# Shaping a minibinder for a Paenibacillus methylamine utilization protein

The target was the methylamine utilization protein from Paenibacillus, possibly a single domain of it.

Target sequence: MGTSTNKKKEDVGLPVGSSLPSQEIQAFTGELCQLDELDKPSIMIFISMYCSFCIDLLPHLSQIQQEHSDYQLMLFSTGDDDDHRDMIEYFKWNFPVFHMDQSEMENWFNIIQMPFMLVTNQHKVICKGVAYDAVGAAQLISNV

Starting binder: GESDIEILFRIFRRLAIRYLAARNGRRDERDDAPPRPGEFEDEEEALAFLKSIASRFLPEEELYEFFERLMAEVEAEQ

This is the structural model for those sequences.
């Protein structure tokens, strides 16, 4: 069962147990990812460049990846190519970064709160929730 | 290569330009971007937000000069 942090709204994010959508996305580095064929364990993190909590999360992403090395972190961000190039270079990220519009996050993943995390394995959601830092991410994953 | 502080400066310059543009009320009604969490009532609020998040990346001794430079470049855009 996924983590619930807000009772005022319907559950946010794809339901635990559901499959990733049949969308193909492209990383900043050019690699294509067919989401409904993403079988390796993954930590999908969704952010907006206009969200303060999302910006605050950026310095913690490498720690999250390091602490959960059995998972592949994937960052989805409303930023443009210039944002992503500079962030990857500044933070020395070694995980893929994808552009995704706010509407795509809402339509494909039912994500309206950010920053948001989906943890997946075998293209299915195994847990989900809002994560503001490495401690929050670890708490979410520990419920798996 | 380019120094880390120059890269960070470029990142914050884009954020500052976007945040100040949003405060000017020139939002496209069809804009899907979610600046509602980042929407600011005035310049001072936007600047306070930028200072708050920059402090997470820079030691205090570098913040003053970083922000002075940032504001000079943003004003030059005008």
């Amino acid at each position: 069962m996924g983590t619930s942090t807000n009772k005022k709204k319907e559950d946010v994010g794809l339901p635990v147990g559901s499959s990733l959508p049949s969308q193909e996305i492209q990383a900043f580095t050019g690699e294509l990812c067919q989401l409904d064929e993403l079988d390796k364990p993954s930590i999908m993190i969704f952010i907006s460049m206009y969200c303060s909590f999302c910006i605050d999360l950026l310095p913690h992403l490498s720690q999250i990846q390091q602490e959960h090395s059995d998972y592949q972190l994937m960052l989805f961000s409303t930023g443009d190519d210039d944002d992503h190039r500079d962030m990857i270079e500044y933070f020395k990220w070694n995980f893929p970064v994808f552009h995704m519009d706010q509407s795509e996050m809402e339509n494909w993943f039912n994500i309206i709160q950010m920053p948001f995390m989906l943890v997946t394995n075998q293209h299915k959601v195994i847990c989900k929730g809002v994560a503001y830092d490495a401690v929050g991410a670890a708490q979410l994953i520990s419920n798996v | 290569g380019e120094s880390d502080i120059e890269i960070l400066f470029r990142i914050f310059r884009r954020l500052a330009i976007r945040y100040l543009a949003a405060r000017n009320g020139r939002r496209d009604e069809r804009d899907d971007a979610p600046p509602r969490p980042g929407e600011f009532e005035d310049e001072e609020e936007a600047l306070a937000f930028l200072k708050s998040i920059a402090s997470r990346f820079l030691p205090e001794e570098e913040l003053y000069e970083f922000f002075e430079r940032l504001m000079a470049e943003v004003e030059a855009e005008q």

All structures and outcomes here were computed rather than measured, with each substitution's effect inferred from a predicted interface.

## The first helix and the target's acidic patch

The first candidate changed the binder by p.Arg18Trp/p.Pro35Ile, which was expected to hurt. In the binder's first helix, Arg18 had formed salt bridges with target Asp80 and Asp83. Tryptophan kept only the packing against target Tyr50, which the binder loop's new Ile35 also reached, while binder Arg10 and Arg14 lost contacts. The added hydrophobic surface probably could not replace the charge pairing.

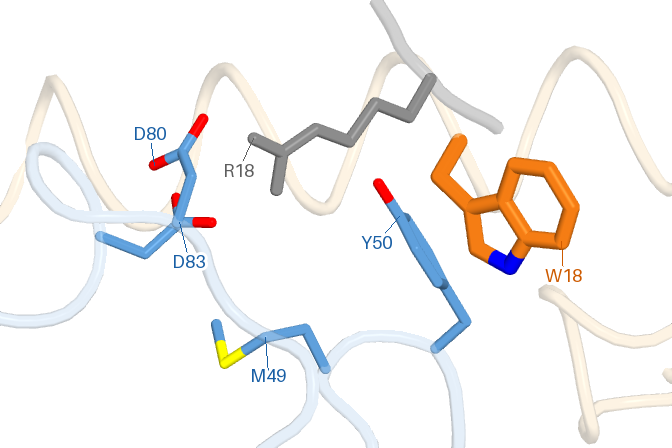
Binder p.Arg18Trp near target Tyr50, Asp80 and Asp83, with the old side chain gray, the new one orange and target residues blue. Only one of the repeated predictions is pictured each time, with dashes for its possible hydrogen bonds; some don't hold up in repeat predictions, and the text doesn't count them.

With p.Ile7Asn/p.Leu8Trp/p.Arg14Lys/p.Ile53Arg, the modelled interaction got much weaker. No reliable binding position emerged. Binder Arg14 had paired with target Asp83 and Asp86 and hydrogen-bonded to the target's Asp82 backbone, a network lysine may struggle to reproduce. The other substitutions altered hydrophobic contacts with target Tyr90 and Ile55, so the cause remained open.

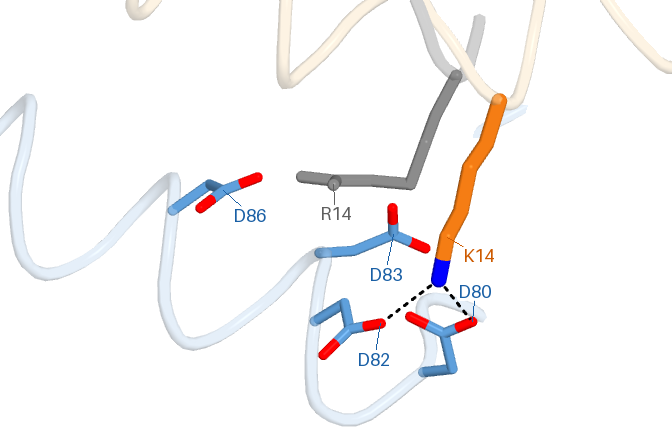
Binder p.Arg14Lys among target Asp80, Asp82, Asp83 and Asp86.

Next, p.Ile7Asn/p.Ile11His/p.Arg14Gln/p.Phe49Ser was computed to be highly unfavorable. Binder Ile7 and Ile11 had rested on the target helix around Asp86, and the second helix's Phe49 on target Ser52. The new arrangement was uncertain, but making these side chains polar while removing the charge of binder Arg14 plausibly eroded both packing and electrostatic attraction.

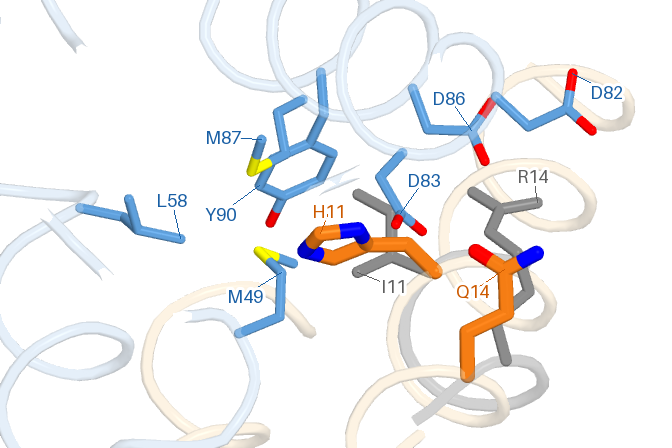
Binder p.Ile11His/p.Arg14Gln beside target Asp83, Asp86, Met87 and Tyr90.

The candidate p.Ile7Arg/p.Leu8Trp/p.Tyr19Ile/p.Arg56Ser was expected to be a far weaker binder. It could not be placed with confidence. Larger residues replaced those against target Tyr90, isoleucine lacked the hydroxyl for binder Tyr19's hydrogen bond to the target Met49 backbone, and serine could not form binder Arg56's salt bridge to target Asp56.

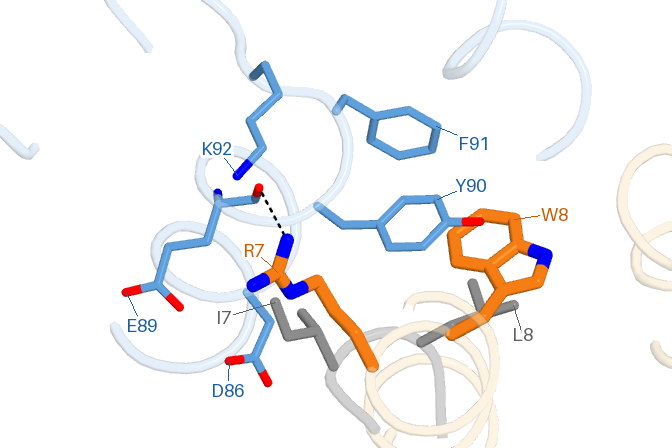
Binder p.Ile7Arg/p.Leu8Trp near target Asp86, Glu89 and Tyr90.

## The second helix near target Pro59

The pair p.Arg10Tyr/p.Phe57Trp was expected to hurt badly. Binder Arg10 had formed a salt bridge with target Asp86, and binder Phe57 had nestled against target Pro59, Tyr90 and Phe91. Lost charge or an oversized ring could have been responsible, though the predicted complex was too uncertain to tell.

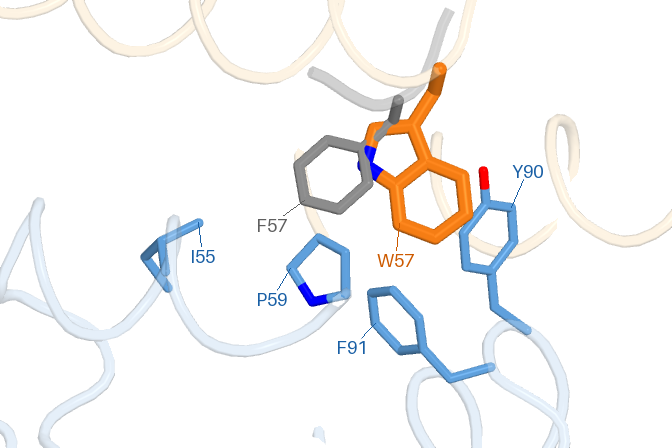
Binder p.Phe57Trp, laid onto the earlier pose, near target Pro59, Tyr90 and Phe91.

The modelled interaction also got far weaker with p.Ile11His/p.Phe57Val. Binder Ile11 had lain against target Asp86 and Met87, where a polar ring may fit poorly, and a short valine might not reach target Pro59. Without a dependable structure, neither explanation could be checked.

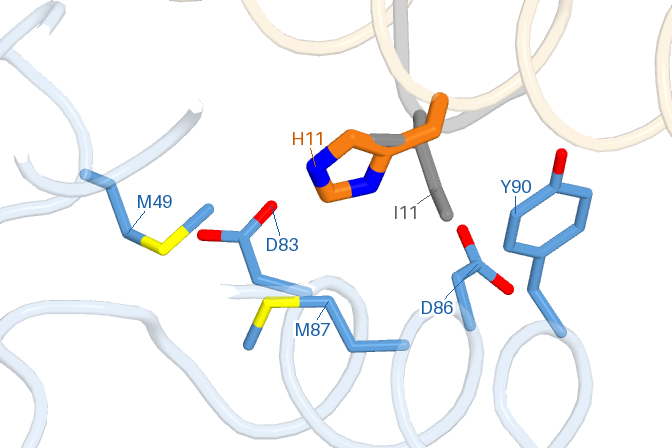
Binder p.Ile11His beside target Asp86, Met87 and Tyr90.

The combination p.Arg27Val/p.Pro35Ser/p.Arg36Asn/p.Phe57Leu was computed to be favorable and became the running best. Binder Leu57 still packed against target Pro59, though no longer against Tyr90 and Phe91. In the binder loop, Val27 and Asn36 made no lasting contact, and Ser35 grazed target Glu106. Binder Pro34, Phe49 and Ile53 gained packing with target Tyr50, Ile55 and Asp56, respectively. The second helix may have settled differently, but no single substitution could take the credit.

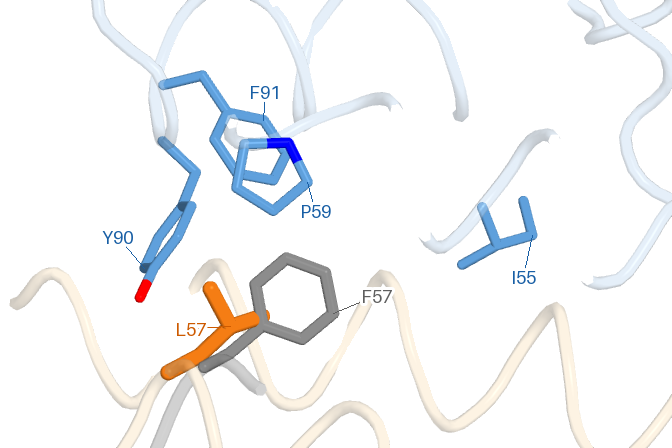
Binder p.Phe57Leu near target Ile55, Pro59, Tyr90 and Phe91.

## The long loop and its flanking helices

Built on that design, p.Asp32Ala/p.Gly38Pro was expected to hurt greatly. Binder Asp32 had brushed target Tyr50 and Thr78, whereas alanine brushed target Tyr132. The binder shifted, and its Pro34 left target Tyr50. Neither glycine nor proline at binder position 38 held a steady contact, but proline's rigid backbone may have redirected the loop.

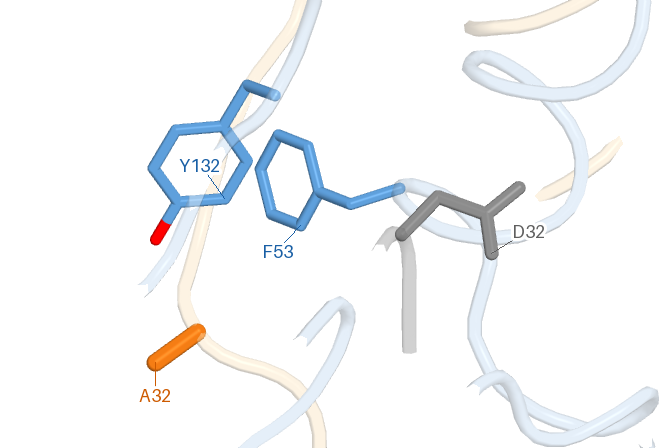
Binder p.Asp32Ala near target Phe53 and Tyr132, with the old binder laid onto the new pose.

A much weaker binder was expected from p.Leu8Asn/p.Arg10Asn/p.Ala33Ser/p.Ser35Asn. Its placement was unresolved. The two loop positions had made little or no contact, so the likelier costs were binder Leu8's packing against target Tyr90 and binder Arg10's salt bridge to target Asp86.

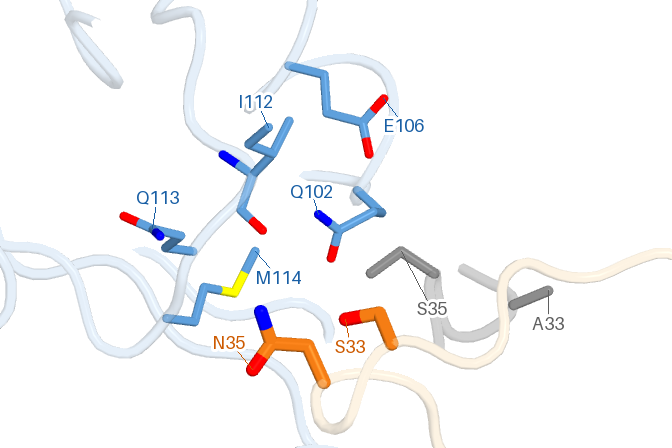
Binder p.Ala33Ser/p.Ser35Asn, laid onto the earlier pose, near target Gln102 and Glu106.

For p.Arg10Thr/p.Arg14Asn/p.Phe49Leu/p.Arg56Ile, the computed effect was strongly unfavorable. The replaced arginines' salt bridges to target Asp86, Asp83 and Asp56 vanished, and the shorter, neutral side chains at most skimmed the target. Binder Leu49 kept target Ser52 but lost Ile55. Binder Ile11 also left target Tyr90, and binder Tyr19 lost its hydrogen bond. Missing charge pairs probably explained much of the decline.

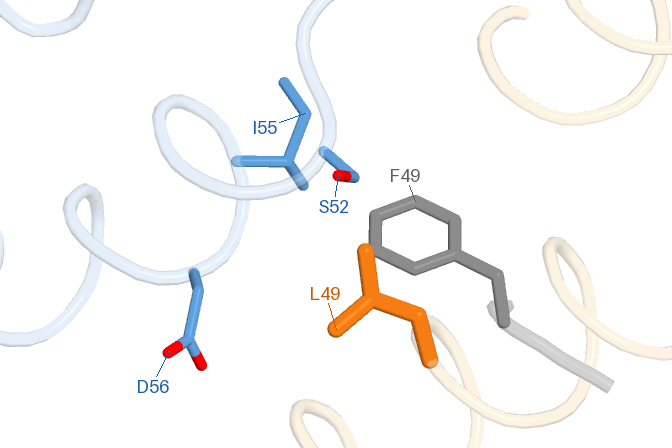
Binder p.Phe49Leu beside target Ser52, Ile55 and Asp56.

With p.Asp4Tyr/p.Ile7Lys/p.Tyr19Leu/p.Glu39Val, the modelled interaction became far weaker. No clear binding arrangement remained. The replacements could not reproduce binder Asp4's salt bridge to target Lys92, or the side-chain hydrogen bonds from binder Tyr19 and Glu39 to target Met49 and Ser52. Lysine also put a charge where binder Ile7 had packed.

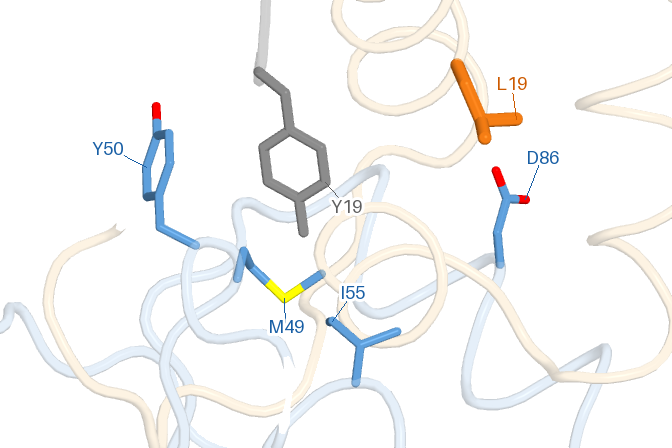
Binder p.Tyr19Leu, laid onto the earlier pose, near target Met49 and Tyr50.

The pair p.Asp32Ala/p.Ile53Phe was expected to help, and both substitutions joined the running best. Binder Ile53 had leaned on target Asp56, whereas phenylalanine lay against target Ile55 and Pro59, a nonpolar surface suited to a broad ring. Binder Pro37 and Phe49 gained packing with target Phe53 and Asp56, respectively, although binder Pro34 left target Tyr50.

Binder Ala32 made no steady contact, so the ring was the likelier contributor, though it was not tested alone. Alanine's presence here also pointed to p.Gly38Pro as the earlier problem.

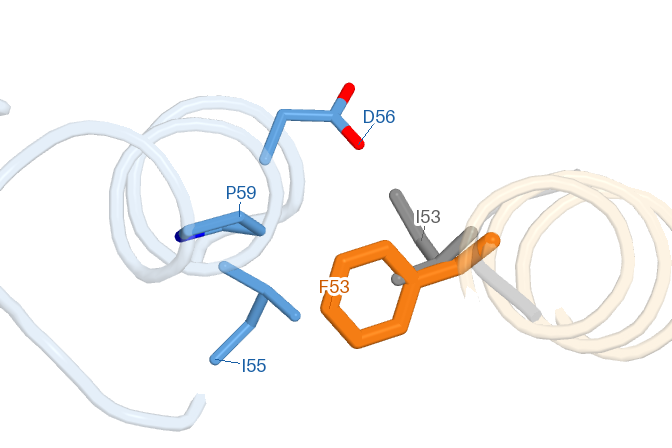
Binder p.Ile53Phe beside target Ile55, Asp56 and Pro59.

## The edge at target Tyr90 and Lys92

Next came p.Asp4Tyr/p.Arg18Trp/p.Pro37Phe/p.Gly38Thr, computed to be very unfavorable. It removed the charges that paired binder Asp4 with target Lys92 and binder Arg18 with target Asp83. It also altered the binder loop, where Pro37 had met target Phe53 and Gly38 had hydrogen-bonded through its backbone to target Ser52. Any of these could have mattered, and the new contacts could not be trusted.

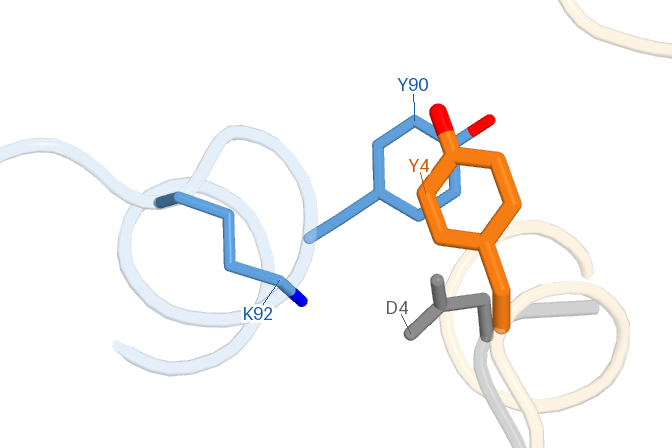
Binder p.Asp4Tyr, laid onto the earlier pose, near target Tyr90 and Lys92.

The candidate p.Asp4Glu/p.Phe12Val/p.Asp31Pro/p.Ser55Ala left the modelled interaction essentially unchanged and was not carried forward. Like aspartate, binder Glu4 packed against target Tyr90 and paired with target Lys92, suggesting that either acid could serve. The other positions had lacked steady contacts, and only binder Pro31 now grazed the target, at Gln102. New packing of binder Leu15 and Leu57 against target Met49 and Phe91 brought no net gain.

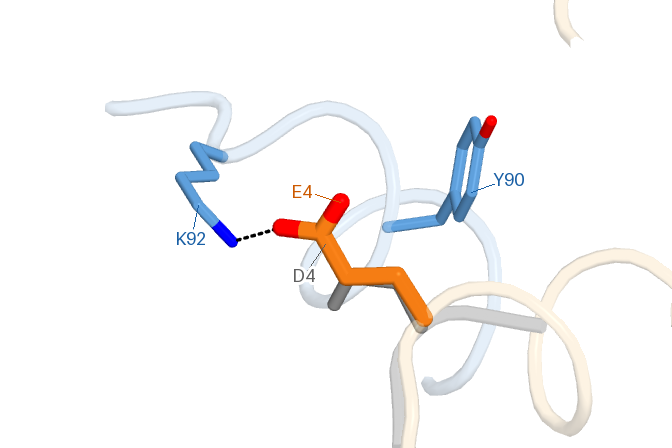
Binder p.Asp4Glu beside target Tyr90 and Lys92.

## The surface around target Tyr50 and Ile55

The substitutions p.Leu15Ile/p.Ala33Leu were expected to hurt severely. Binder Leu15 had reached from the first helix to target Ile55, while binder Ala33 had no lasting contact. Isoleucine branches closer to the backbone and might have fitted less well, but the prediction gave no reliable geometry.

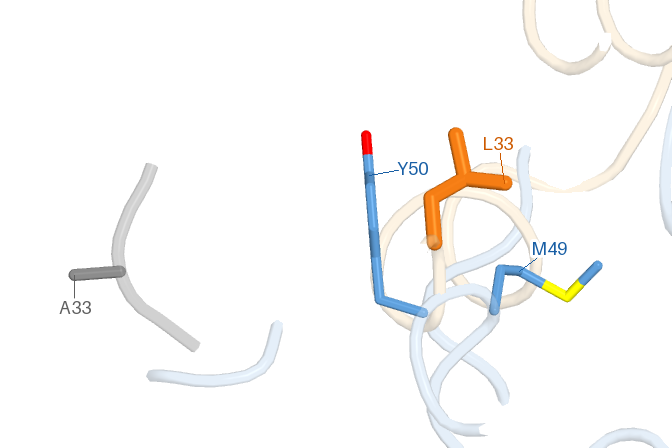
Binder p.Ala33Leu, laid onto the earlier pose, near target Met49 and Tyr50.

With p.Ala33Leu/p.Phe67His, the modelled interaction again got much weaker. The binder's placement was uncertain, and neither its loop's Ala33 nor its third helix's Phe67 had steadily touched the target. The contacts did not explain this result, although an effect on the binder's own fold was possible.

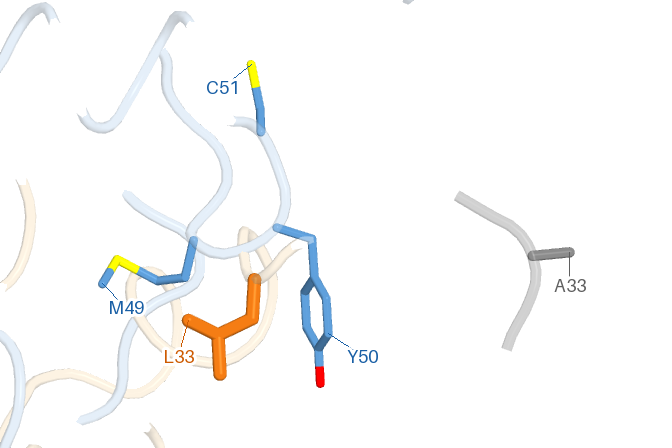
Binder p.Ala33Leu, laid onto the earlier pose, beside target Met49, Tyr50 and Cys51.

The pair p.Ala33Leu/p.Phe49His was expected to give a far weaker binder. No convincing complex emerged. Binder Phe49 had covered target Ser52, Ile55 and Asp56, a role that may not suit the smaller, more polar histidine. However, every candidate containing p.Ala33Leu had fared badly, making it a shared suspect, though it was never tried alone.

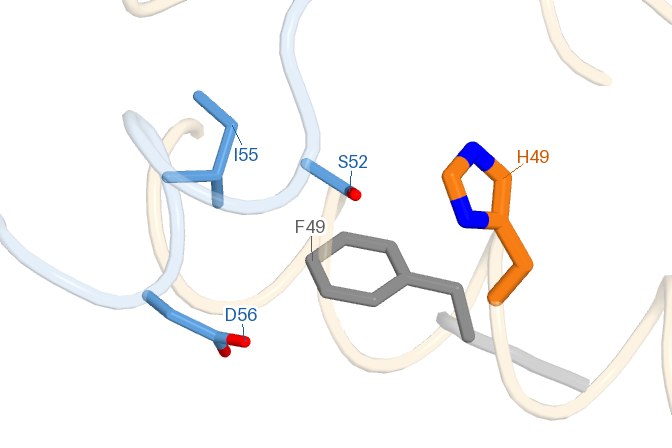
Binder p.Phe49His, laid onto the earlier pose, near target Ser52, Ile55 and Asp56.

The combination p.Asp4Tyr/p.Pro34Val/p.Asn36His/p.Leu57Met was computed to be strongly unfavorable. Its binding position was unclear. Binder Pro34 had made no steady contact, while binder Asn36 and Leu57 had only skimmed the target, around Gln102 and Pro59. Losing the salt bridge to target Lys92 was a plausible cost, consistent with the other p.Asp4Tyr candidates.

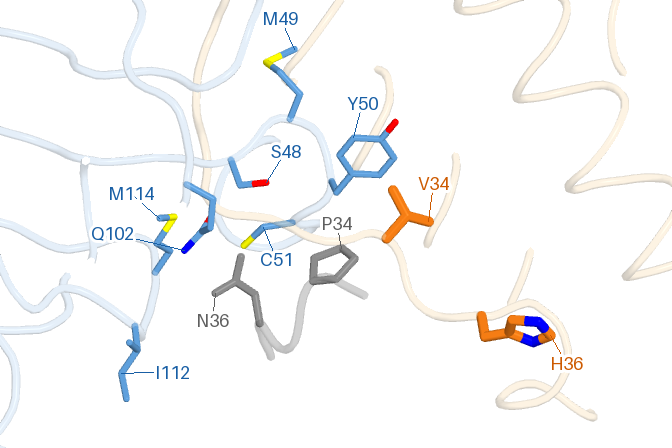
Binder p.Pro34Val/p.Asn36His, laid onto the earlier pose, near target Tyr50, Gln102 and Met114.

## What this target wants from a binder

The best design overall carried p.Arg27Val/p.Asp32Ala/p.Pro35Ser/p.Arg36Asn/p.Ile53Phe/p.Phe57Leu. It had a confidently predicted interface and was expected to be a much stronger binder than the starting design.

Final binder: GESDIEILFRIFRRLAIRYLAARNGRVDERDAAPSNPGEFEDEEEALAFLKSFASRLLPEEELYEFFERLMAEVEAEQ

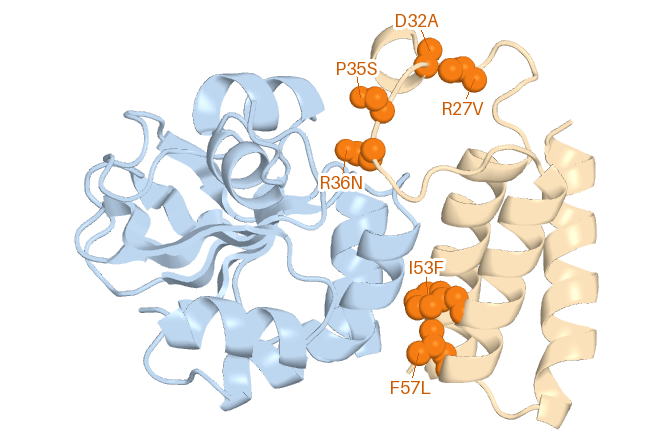
The whole final complex, with the target pale blue, the binder pale orange and side chains that differ from the start as orange spheres.

The predictions favored complementary charges: binder Arg10, Arg14 and Arg18 facing the target's Asp83 and Asp86 patch, binder Arg56 facing target Asp56, and an acid at binder position 4 facing target Lys92. They also favored aliphatic side chains at binder positions 7, 8 and 11 along the target helix bearing Met87 and Tyr90. Around target Ile55 and Pro59, the preferred binder residues were phenylalanines at 49 and 53 and leucines at 15 and 57. Binder Tyr19 and Gly38 supplied hydrogen bonds to target Met49 and Ser52.

The predictions disfavored candidates that removed those salt bridges, made the packing residues polar, replaced binder Gly38 or put leucine at binder position 33. Because substitutions always came in groups, these preferences were patterns across candidates rather than isolated effects.